Interviewer: The target is a Clostridium nucleotidyltransferase substrate binding protein of the HI0074 family.

Target sequence: MNSLNNERLKYISISMQDVIKDLDEIISIYDSQPIVIQKHLEQSFRTSFLQYKELLGNYMSQCLKILAISVNKITYADAIELCIKEEFLPKNEIVLYKTLSKFRNDTAHVYKKPPFKVLIEFYKEHRDFLINIIKTINSVIKKG

Starting binder: QKKKMSEEEERDEEREELEAAKRLLASRYVRNLAFFEMMAEGGDDDDFDDGYGDDYYEEAIEEMEKHFEEFQEDFEKELQ

Modelled complex:
């Protein structure tokens, strides 16, 4: 019976909670700013949202170690499906997970970055889904 | 008096809101940069078979540094 790295998981969970706080703060001030500052708030929002996605990847990498699965032999999206099956992630609509897995800061294809409006609308509509993932991580930590 | 504000008071409030946005953006830039620097040095968490190139995190760091320089210039203009 291998235990998860609780210190690493706690860091991941706290960092994901900090991302949620960051996104909320950007939204709270966005409308009152000049357009040029709004552009920079949009970039900050994208980067913080990407950070959430990468932290979720960090969490799944820790979970895959328990399952003895090499992270380099599985895609991010397939790791999500496996982690749901193994109860490391909450059951939710698969389309939400698939949408989340597609949000990238793809520097090799800069013109394919999702528009800010798509990201902020997804976040505003599905904030509870993102928080539920963090709650599930915290539950996994308590189980040890 | 609470319902009506002078033009000077409105400009002061706009300046305070802009300064708050500057502090938030600077704070988020520093934290996001530190995260991607950590990812660029780490190994196993960036190994998913998703088609990213080896330079992904280094390119993201360069992009953030460029955006922060642009932000500093743009913010100085908005304070004038």
């Amino acid at each position: 019976m291998n235990s998860l790295n609780n210190e690493r998981l706690k860091y991941i969970s706290i960092s994901m909670q900090d991302v949620i706080k960051d996104l909320d703060e950007i939204i709270s001030i966005y409308d009152s700013q000049p357009i040029v500052i709004q552009k920079h708030l949009e970039q900050s929002f994208r980067t913080s949202f990407l950070q959430y996605k990468e932290l979720l990847g960090n969490y799944m990498s820790q979970c895959l170690k328990i399952l003895a699965i090499s992270v380099n032999k599985i895609t991010y999206a397939d790791a999500i499906e496996l982690c749901i099956k193994e109860e490391f992630l909450p059951k939710n609509e698969i389309v939400l997970y698939k949408t989340l897995s597609k949000f990238r800061n793809d520097t090799a294809h800069v013109y394919k970055k999702p528009p800010f409006k798509v990201l902020i609308e997804f976040y505003k509509e599905h904030r509870d889904f993102l928080i539920n993932i963090i709650k599930t991580i915290n539950s996994v930590i308590k189980k040890g | 008096q609470k319902k009506k504000m002078s033009e000077e008071e409105e400009r002061d409030e706009e300046r305070e809101e802009l300064e708050a946005a500057k502090r938030l953006l600077a704070s988020r830039y520093v934290r996001n940069l530190a995260f991607f620097e950590m990812m660029a040095e780490g190994g196993d968490d960036d190994d998913f078979d998703d088609g990213y190139g080896d330079d992904y995190y280094e390119e993201a760091i360069e992009e953030m540094e460029k955006h922060f320089e642009e932000f500093q210039e743009d913010f100085e203009k908005e304070l004038q």

Designer: Every structure and binding outcome here is predicted, and none is measured.

Interviewer: Is the binder's Asp49→Gly variant going to bind worse?

Designer: No, it is predicted to bind about equally, so the incumbent stays. This loop residue hydrogen-bonds to target Ile74 backbone to backbone, which needs no side chain. Glycine keeps that bond and adds a similar link to target Val71.

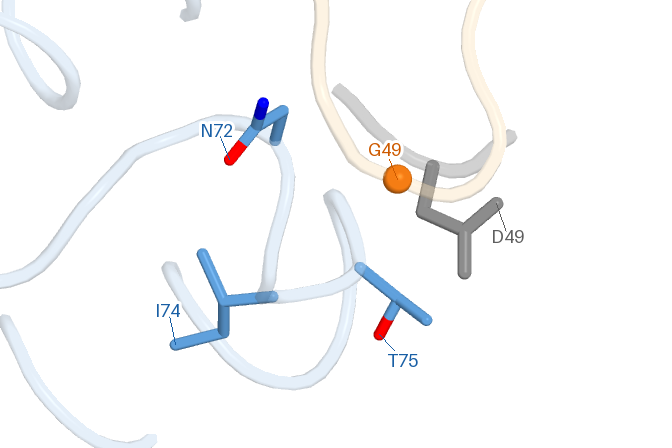
Asp49→Gly, with the old residue in gray, the new in orange, and target Asn72, Ile74 and Thr75 in blue. In every panel, a dashed line is a polar contact in that particular model; the text counts only contacts that most of the models share.

Interviewer: Would Glu78→Ala, in helix 2, disrupt binding?

Designer: No, modelled binding looks undisturbed. Glutamate rests against target Pro34, Val36 and Ile37, while alanine only grazes Pro34 and Ile37, so that packing seems dispensable. With nothing gained, Glu78 stays.

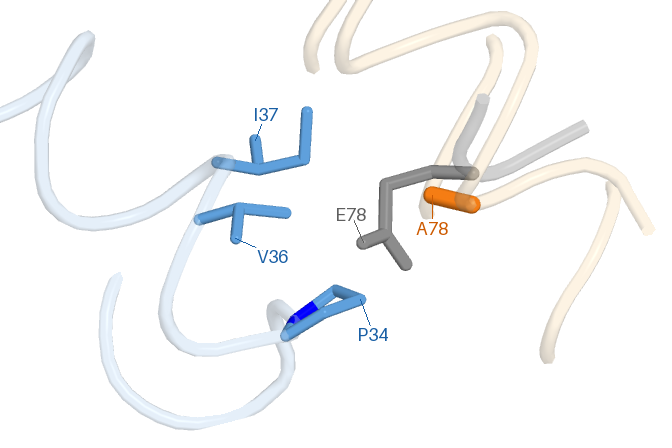
Glu78→Ala beside target Pro34, Val36 and Ile37.

Interviewer: Which way does binding move with Phe35→Leu, in helix 1?

Designer: Sharply downward in the prediction, so Phe35 stays. Its ring lies across target Gln51, Glu54 and Leu55. Leucine misses Glu54, and binder Tyr57 stops packing there too. The site appears to need a broad ring, beyond hydrophobicity alone.

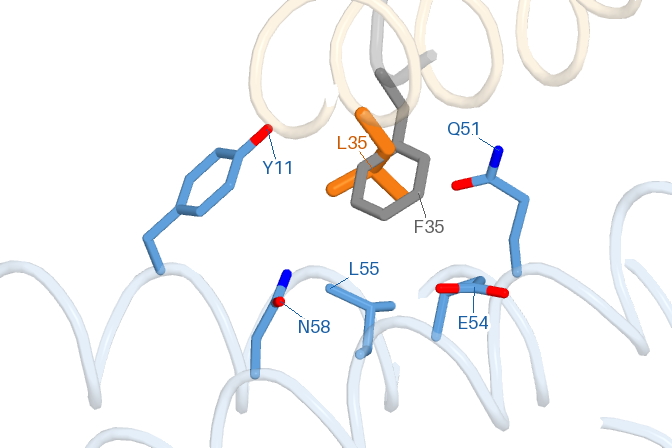
Phe35→Leu with target Gln51, Glu54 and Leu55.

Interviewer: Any binding penalty from Phe35→Leu together with Asp50→Ile?

Designer: Yes, a large predicted penalty, and the pair is dropped. No reliable pose emerges. In the incumbent's loop, Asp50 hydrogen-bonds to the backbone of target Tyr76 and forms a salt bridge with Arg104. Isoleucine's side chain can do neither, but Leu35 is already damaging alone, so isoleucine's share is unknown.

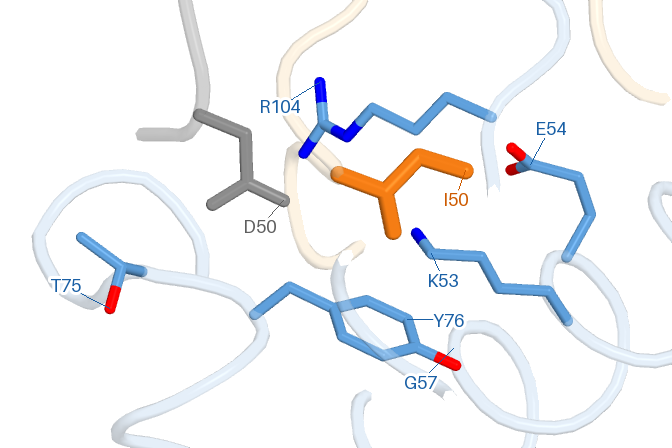
Asp50→Ile, laid onto the incumbent's pose, near target Thr75, Tyr76 and Arg104.

Interviewer: Does combining Leu18→Ile, Phe35→Tyr, Asp49→Asn and Glu59→Gln gain or lose affinity?

Designer: It loses predicted affinity, and the incumbent holds. Ile18 and Tyr35 preserve the old packing, Tyr35 adds a hydrogen bond to target Asn58, and Asn49 settles against the target's Asn72–Thr75 loop. However, Gln59 in helix 2 gives up glutamate's hydrogen bond to target Thr107. That may contribute, though no mutation is isolated.

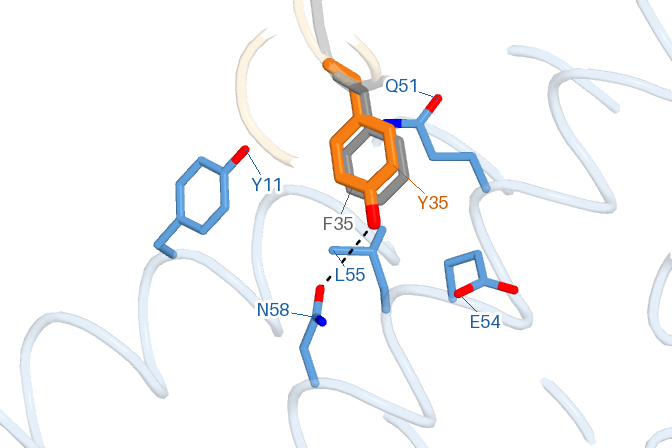
Phe35→Tyr with target Gln51, Glu54, Leu55 and Asn58.

Interviewer: Will a variant with Glu17→Asp, Ala21→Asp, Arg28→Lys and Tyr52→Trp bind worse?

Designer: Yes, far worse by prediction, so none is kept. Asp17 has no lasting contact, and Lys28 retains the salt bridges to target Asp22 and Glu25. Asp21 hydrogen-bonds to target Gln33 but puts a charge against hydrophobic Ile29. Trp52 shifts from target Arg104 to Thr107 and Ala108, while the binder loop loses its hydrogen bonds to target Ile74 and Tyr76. Either the charge or the disturbed loop could matter.

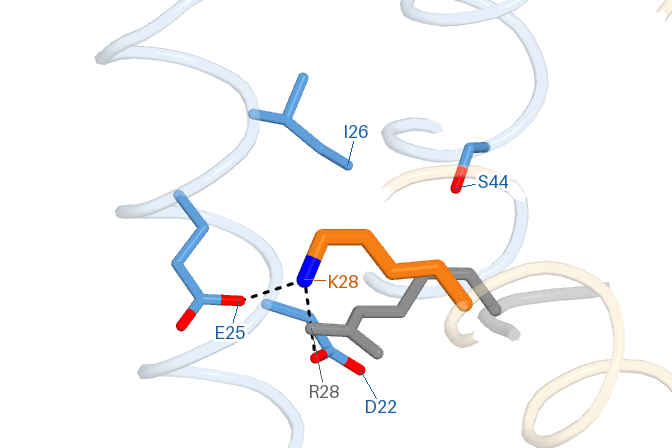
Arg28→Lys with target Asp22, Glu25 and Ile26.

Interviewer: Would Leu24→Glu disrupt binding?

Designer: Yes, modelled binding is badly disrupted, so Leu24 stays. From helix 1, leucine nestles against target Glu25, Ile26 and Ile29. Glutamate surrenders that packing and brings a negative charge close to Glu25, which probably repels it.

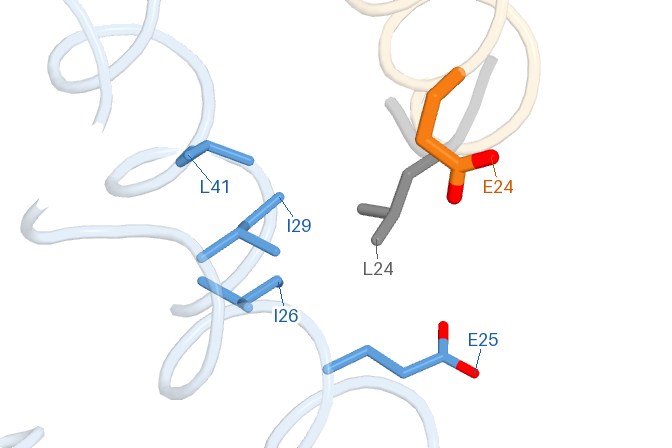
Leu24→Glu beside target Glu25, Ile26 and Ile29.

Interviewer: For Leu25→Ser, what is the direction of any change?

Designer: Steeply downward in predicted binding, with no dependable pose. Leu25, which stays, presses on target His40 and Leu41. Small, polar serine presumably leaves that patch uncovered.

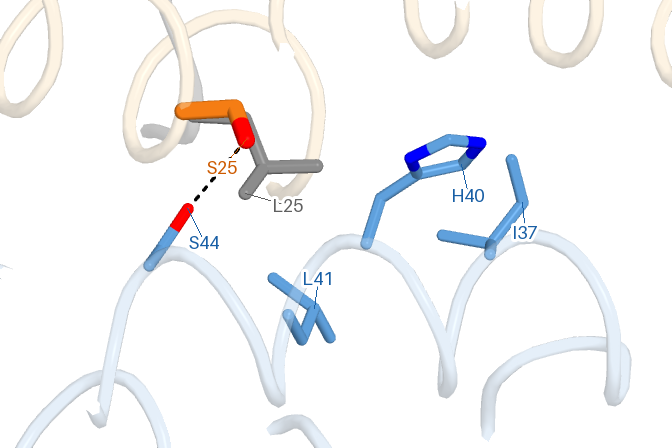
Leu25→Ser with target Ile37, His40 and Leu41.

Interviewer: Any penalty from Glu37→Gly?

Designer: None; it's a predicted bonus, and this becomes the incumbent. Neither residue at this helix 1 position touches the target consistently. Elsewhere, binder Glu17 gains a hydrogen bond to target Ser32, binder Leu24 meets target Asp22, and binder Arg31 forms a salt bridge with target Asp18. Glycine usually destabilizes helices, and the contacts don't explain why it helps here.

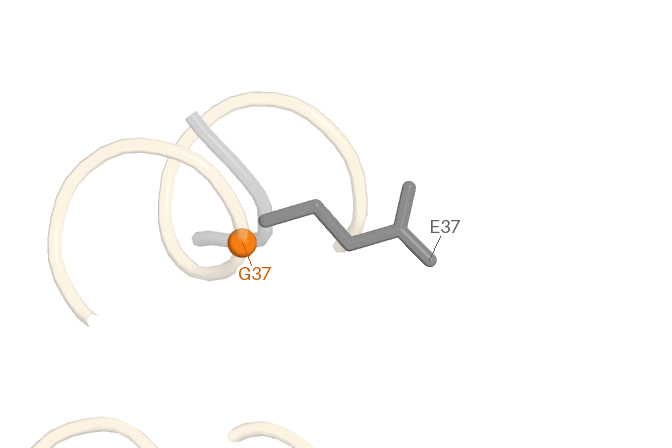
Glu37→Gly, with no target residue close enough to be drawn.

Interviewer: Does Ala21→Phe gain or lose affinity?

Designer: It loses a great deal of predicted affinity and cannot be placed confidently. Ala21, which stays, lightly brushes target Ile29, Gln33 and Ile37 from helix 1. A rigid ring is probably too bulky for that gap.

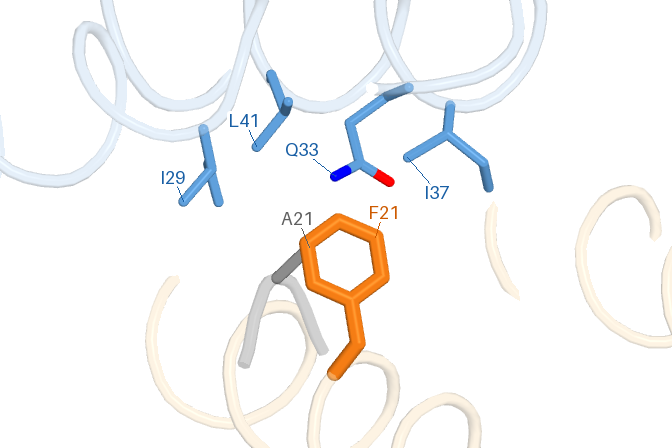
Ala21→Phe among target Ile29, Gln33 and Ile37.

Interviewer: Is binding going to be worse with Leu18→Val, Ala21→Met, Asp49→Lys and Tyr52→Phe?

Designer: Yes, predicted binding is worse, so the incumbent stands. Val18 loses leucine's faint contacts. Met21 leans on target Ile29 and Ile37, while nearby binder Leu24 comes off target Asp22 and Ile26, perhaps through crowding. Lys49 keeps the backbone bond to target Ile74, and Phe52 leaves target Arg104 for Asn105, Ala108 and His109. This step cannot separate those effects.

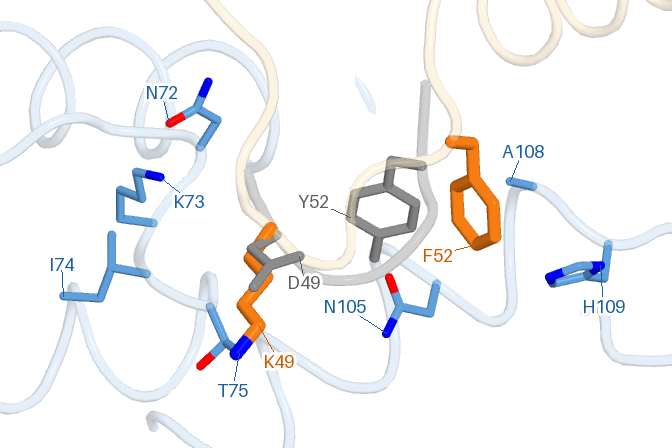
Asp49→Lys and Tyr52→Phe with target Lys73, Ile74, Asn105, Ala108 and His109.

Interviewer: Would Met39→Gln with Asp45→Trp disrupt binding?

Designer: Yes, expected binding weakens, and both are dropped. The original residues only skim the target. Gln39 in helix 1 now hydrogen-bonds to target Asn58, and Trp45 in the loop covers target Tyr11, Ile12 and Asn58. But binder Glu17 and Tyr56 lose hydrogen bonds to target Ser32 and Glu54 respectively, which may outweigh the local gains.

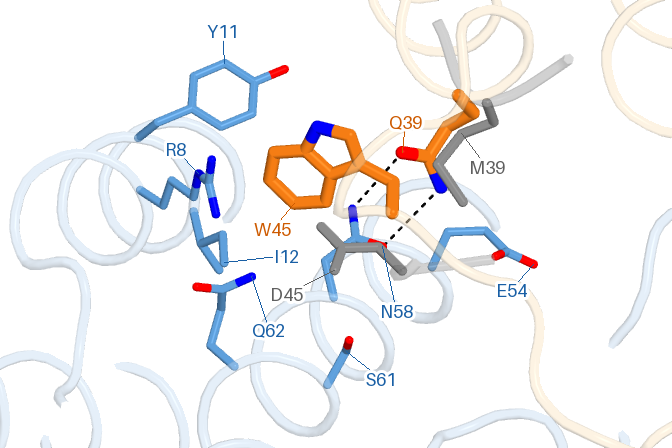
Asp45→Trp and Met39→Gln near target Tyr11, Ile12 and Asn58.

Interviewer: Which way does binding go with Asp45→Glu and Phe75→Tyr?

Designer: Upward: computed binding improves, and both join Gly37 in the incumbent. Glu45 makes no persistent contact, and Tyr75 in helix 2 merely grazes target Ile37, where phenylalanine packs. Binder Phe71 now reaches Ile37, but the contacts offer no clear explanation.

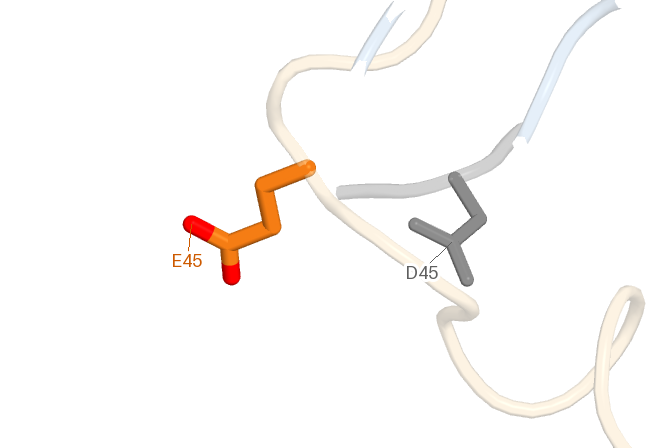
Asp45→Glu, with the old binder laid onto the new pose and no target residue close enough to be drawn.

Interviewer: Any penalty from Leu18→His with Leu25→Met?

Designer: Yes, a heavy predicted penalty, so both leucines stay. His18 trades target Ile37 for Pro34. Met25 keeps target His40 and Leu41 and adds Ser44. Polar histidine or flexible methionine may suit this largely hydrophobic surface less well, but the contacts don't settle which.

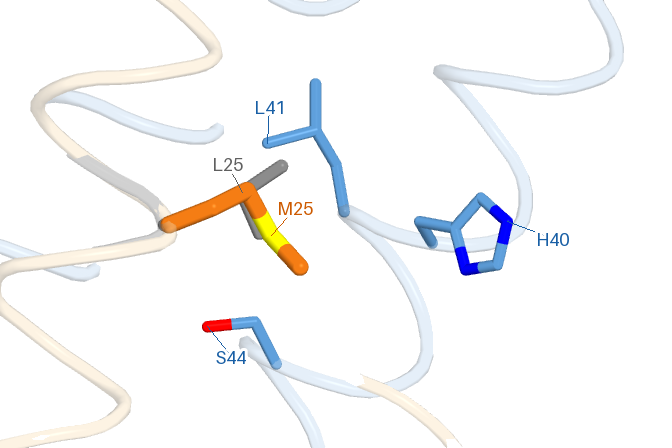
Leu25→Met with target His40, Leu41 and Ser44.

Interviewer: Does Glu17→Arg with Arg28→Ile gain or lose affinity?

Designer: Neither; predicted affinity is about unchanged, and the incumbent stays. Arg17 adds contact with target Ser32. Ile28 gives up arginine's salt bridge to target Asp22 and hydrogen bonds to Ser48 and Gln51, and sits against Asp22, Ile26 and Ser44. Packing may replace those polar links, or Arg17 may compensate.

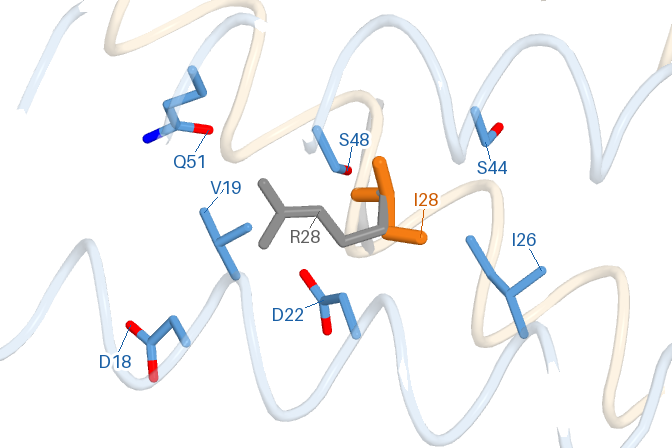
Arg28→Ile with target Asp22, Ile26, Ser44, Ser48 and Gln51.

Interviewer: Will Arg28→Ile, Asn32→Leu, Tyr56→Phe and His67→Gln together make binding worse?

Designer: No, better in the prediction, and all are kept. Ile28 again exchanges polar links for packing, on target Asp22 and Ile26. A helical turn along, Leu32 loses asparagine's hydrogen bond to target Ser48 but covers Gln51 as well as Thr47. In helix 2, Phe56 retains target Leu50 and Thr107 without tyrosine's bond to Glu54, and Gln67 stays on target Gln43. Burying nonpolar groups may cost less than stripping water from polar ones, though no single mutation earns the credit.

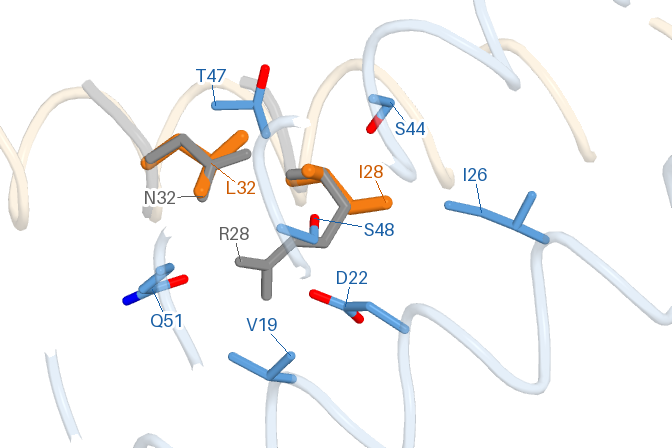
Arg28→Ile and Asn32→Leu with target Asp22, Ile26, Thr47 and Gln51.

Interviewer: Which design is best overall?

Designer: That one, with a confidently modelled interface and far better predicted binding than the start. It carries Arg28→Ile, Asn32→Leu, Glu37→Gly, Asp45→Glu, Tyr56→Phe, His67→Gln and Phe75→Tyr.

Final sequence: QKKKMSEEEERDEEREELEAAKRLLASIYVRLLAFFGMMAEGGDEDDFDDGYGDDFYEEAIEEMEKQFEEFQEDYEKELQ

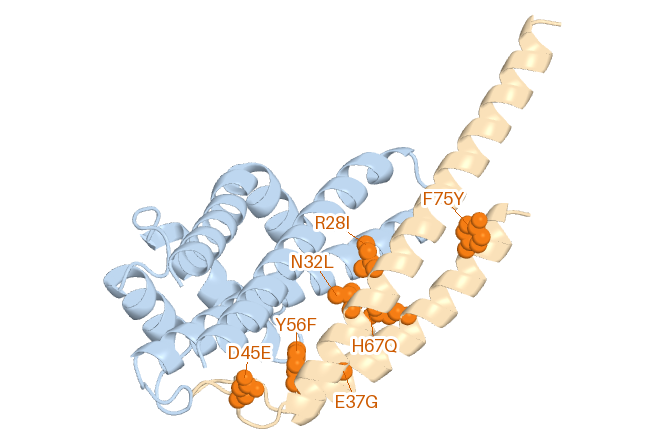
The final complex, with the target pale blue, the binder pale orange and side chains that differ from the start as orange spheres.

Interviewer: What does this target want from a binder?

Designer: The predictions favor a closely fitted hydrophobic face on helix 1. The clearest evidence supports binder Leu24 against target Ile26 and Ile29, Leu25 against target His40 and Leu41, Phe35 across target Gln51, Glu54 and Leu55, and a small residue at binder position 21. Gly37 helps for unclear reasons. Nonpolar Ile28, Leu32 and Phe56 are favored as a group with Gln67, and Glu45 and Tyr75 as a pair.

The final model also pairs binder Arg31 with target Asp22, tucks binder Phe48 against target Met60, Val71 and Tyr76, and hydrogen-bonds binder Asp49 and Asp50 to the target backbone, though no step isolates the value of those contacts. Binder positions 49 and 78 tolerate smaller residues.

The predictions argue against an acid at binder position 24, a small polar residue at 25, a bulky ring at 21 and losing the ring at 35. They also caution against adding local contacts at the expense of those elsewhere.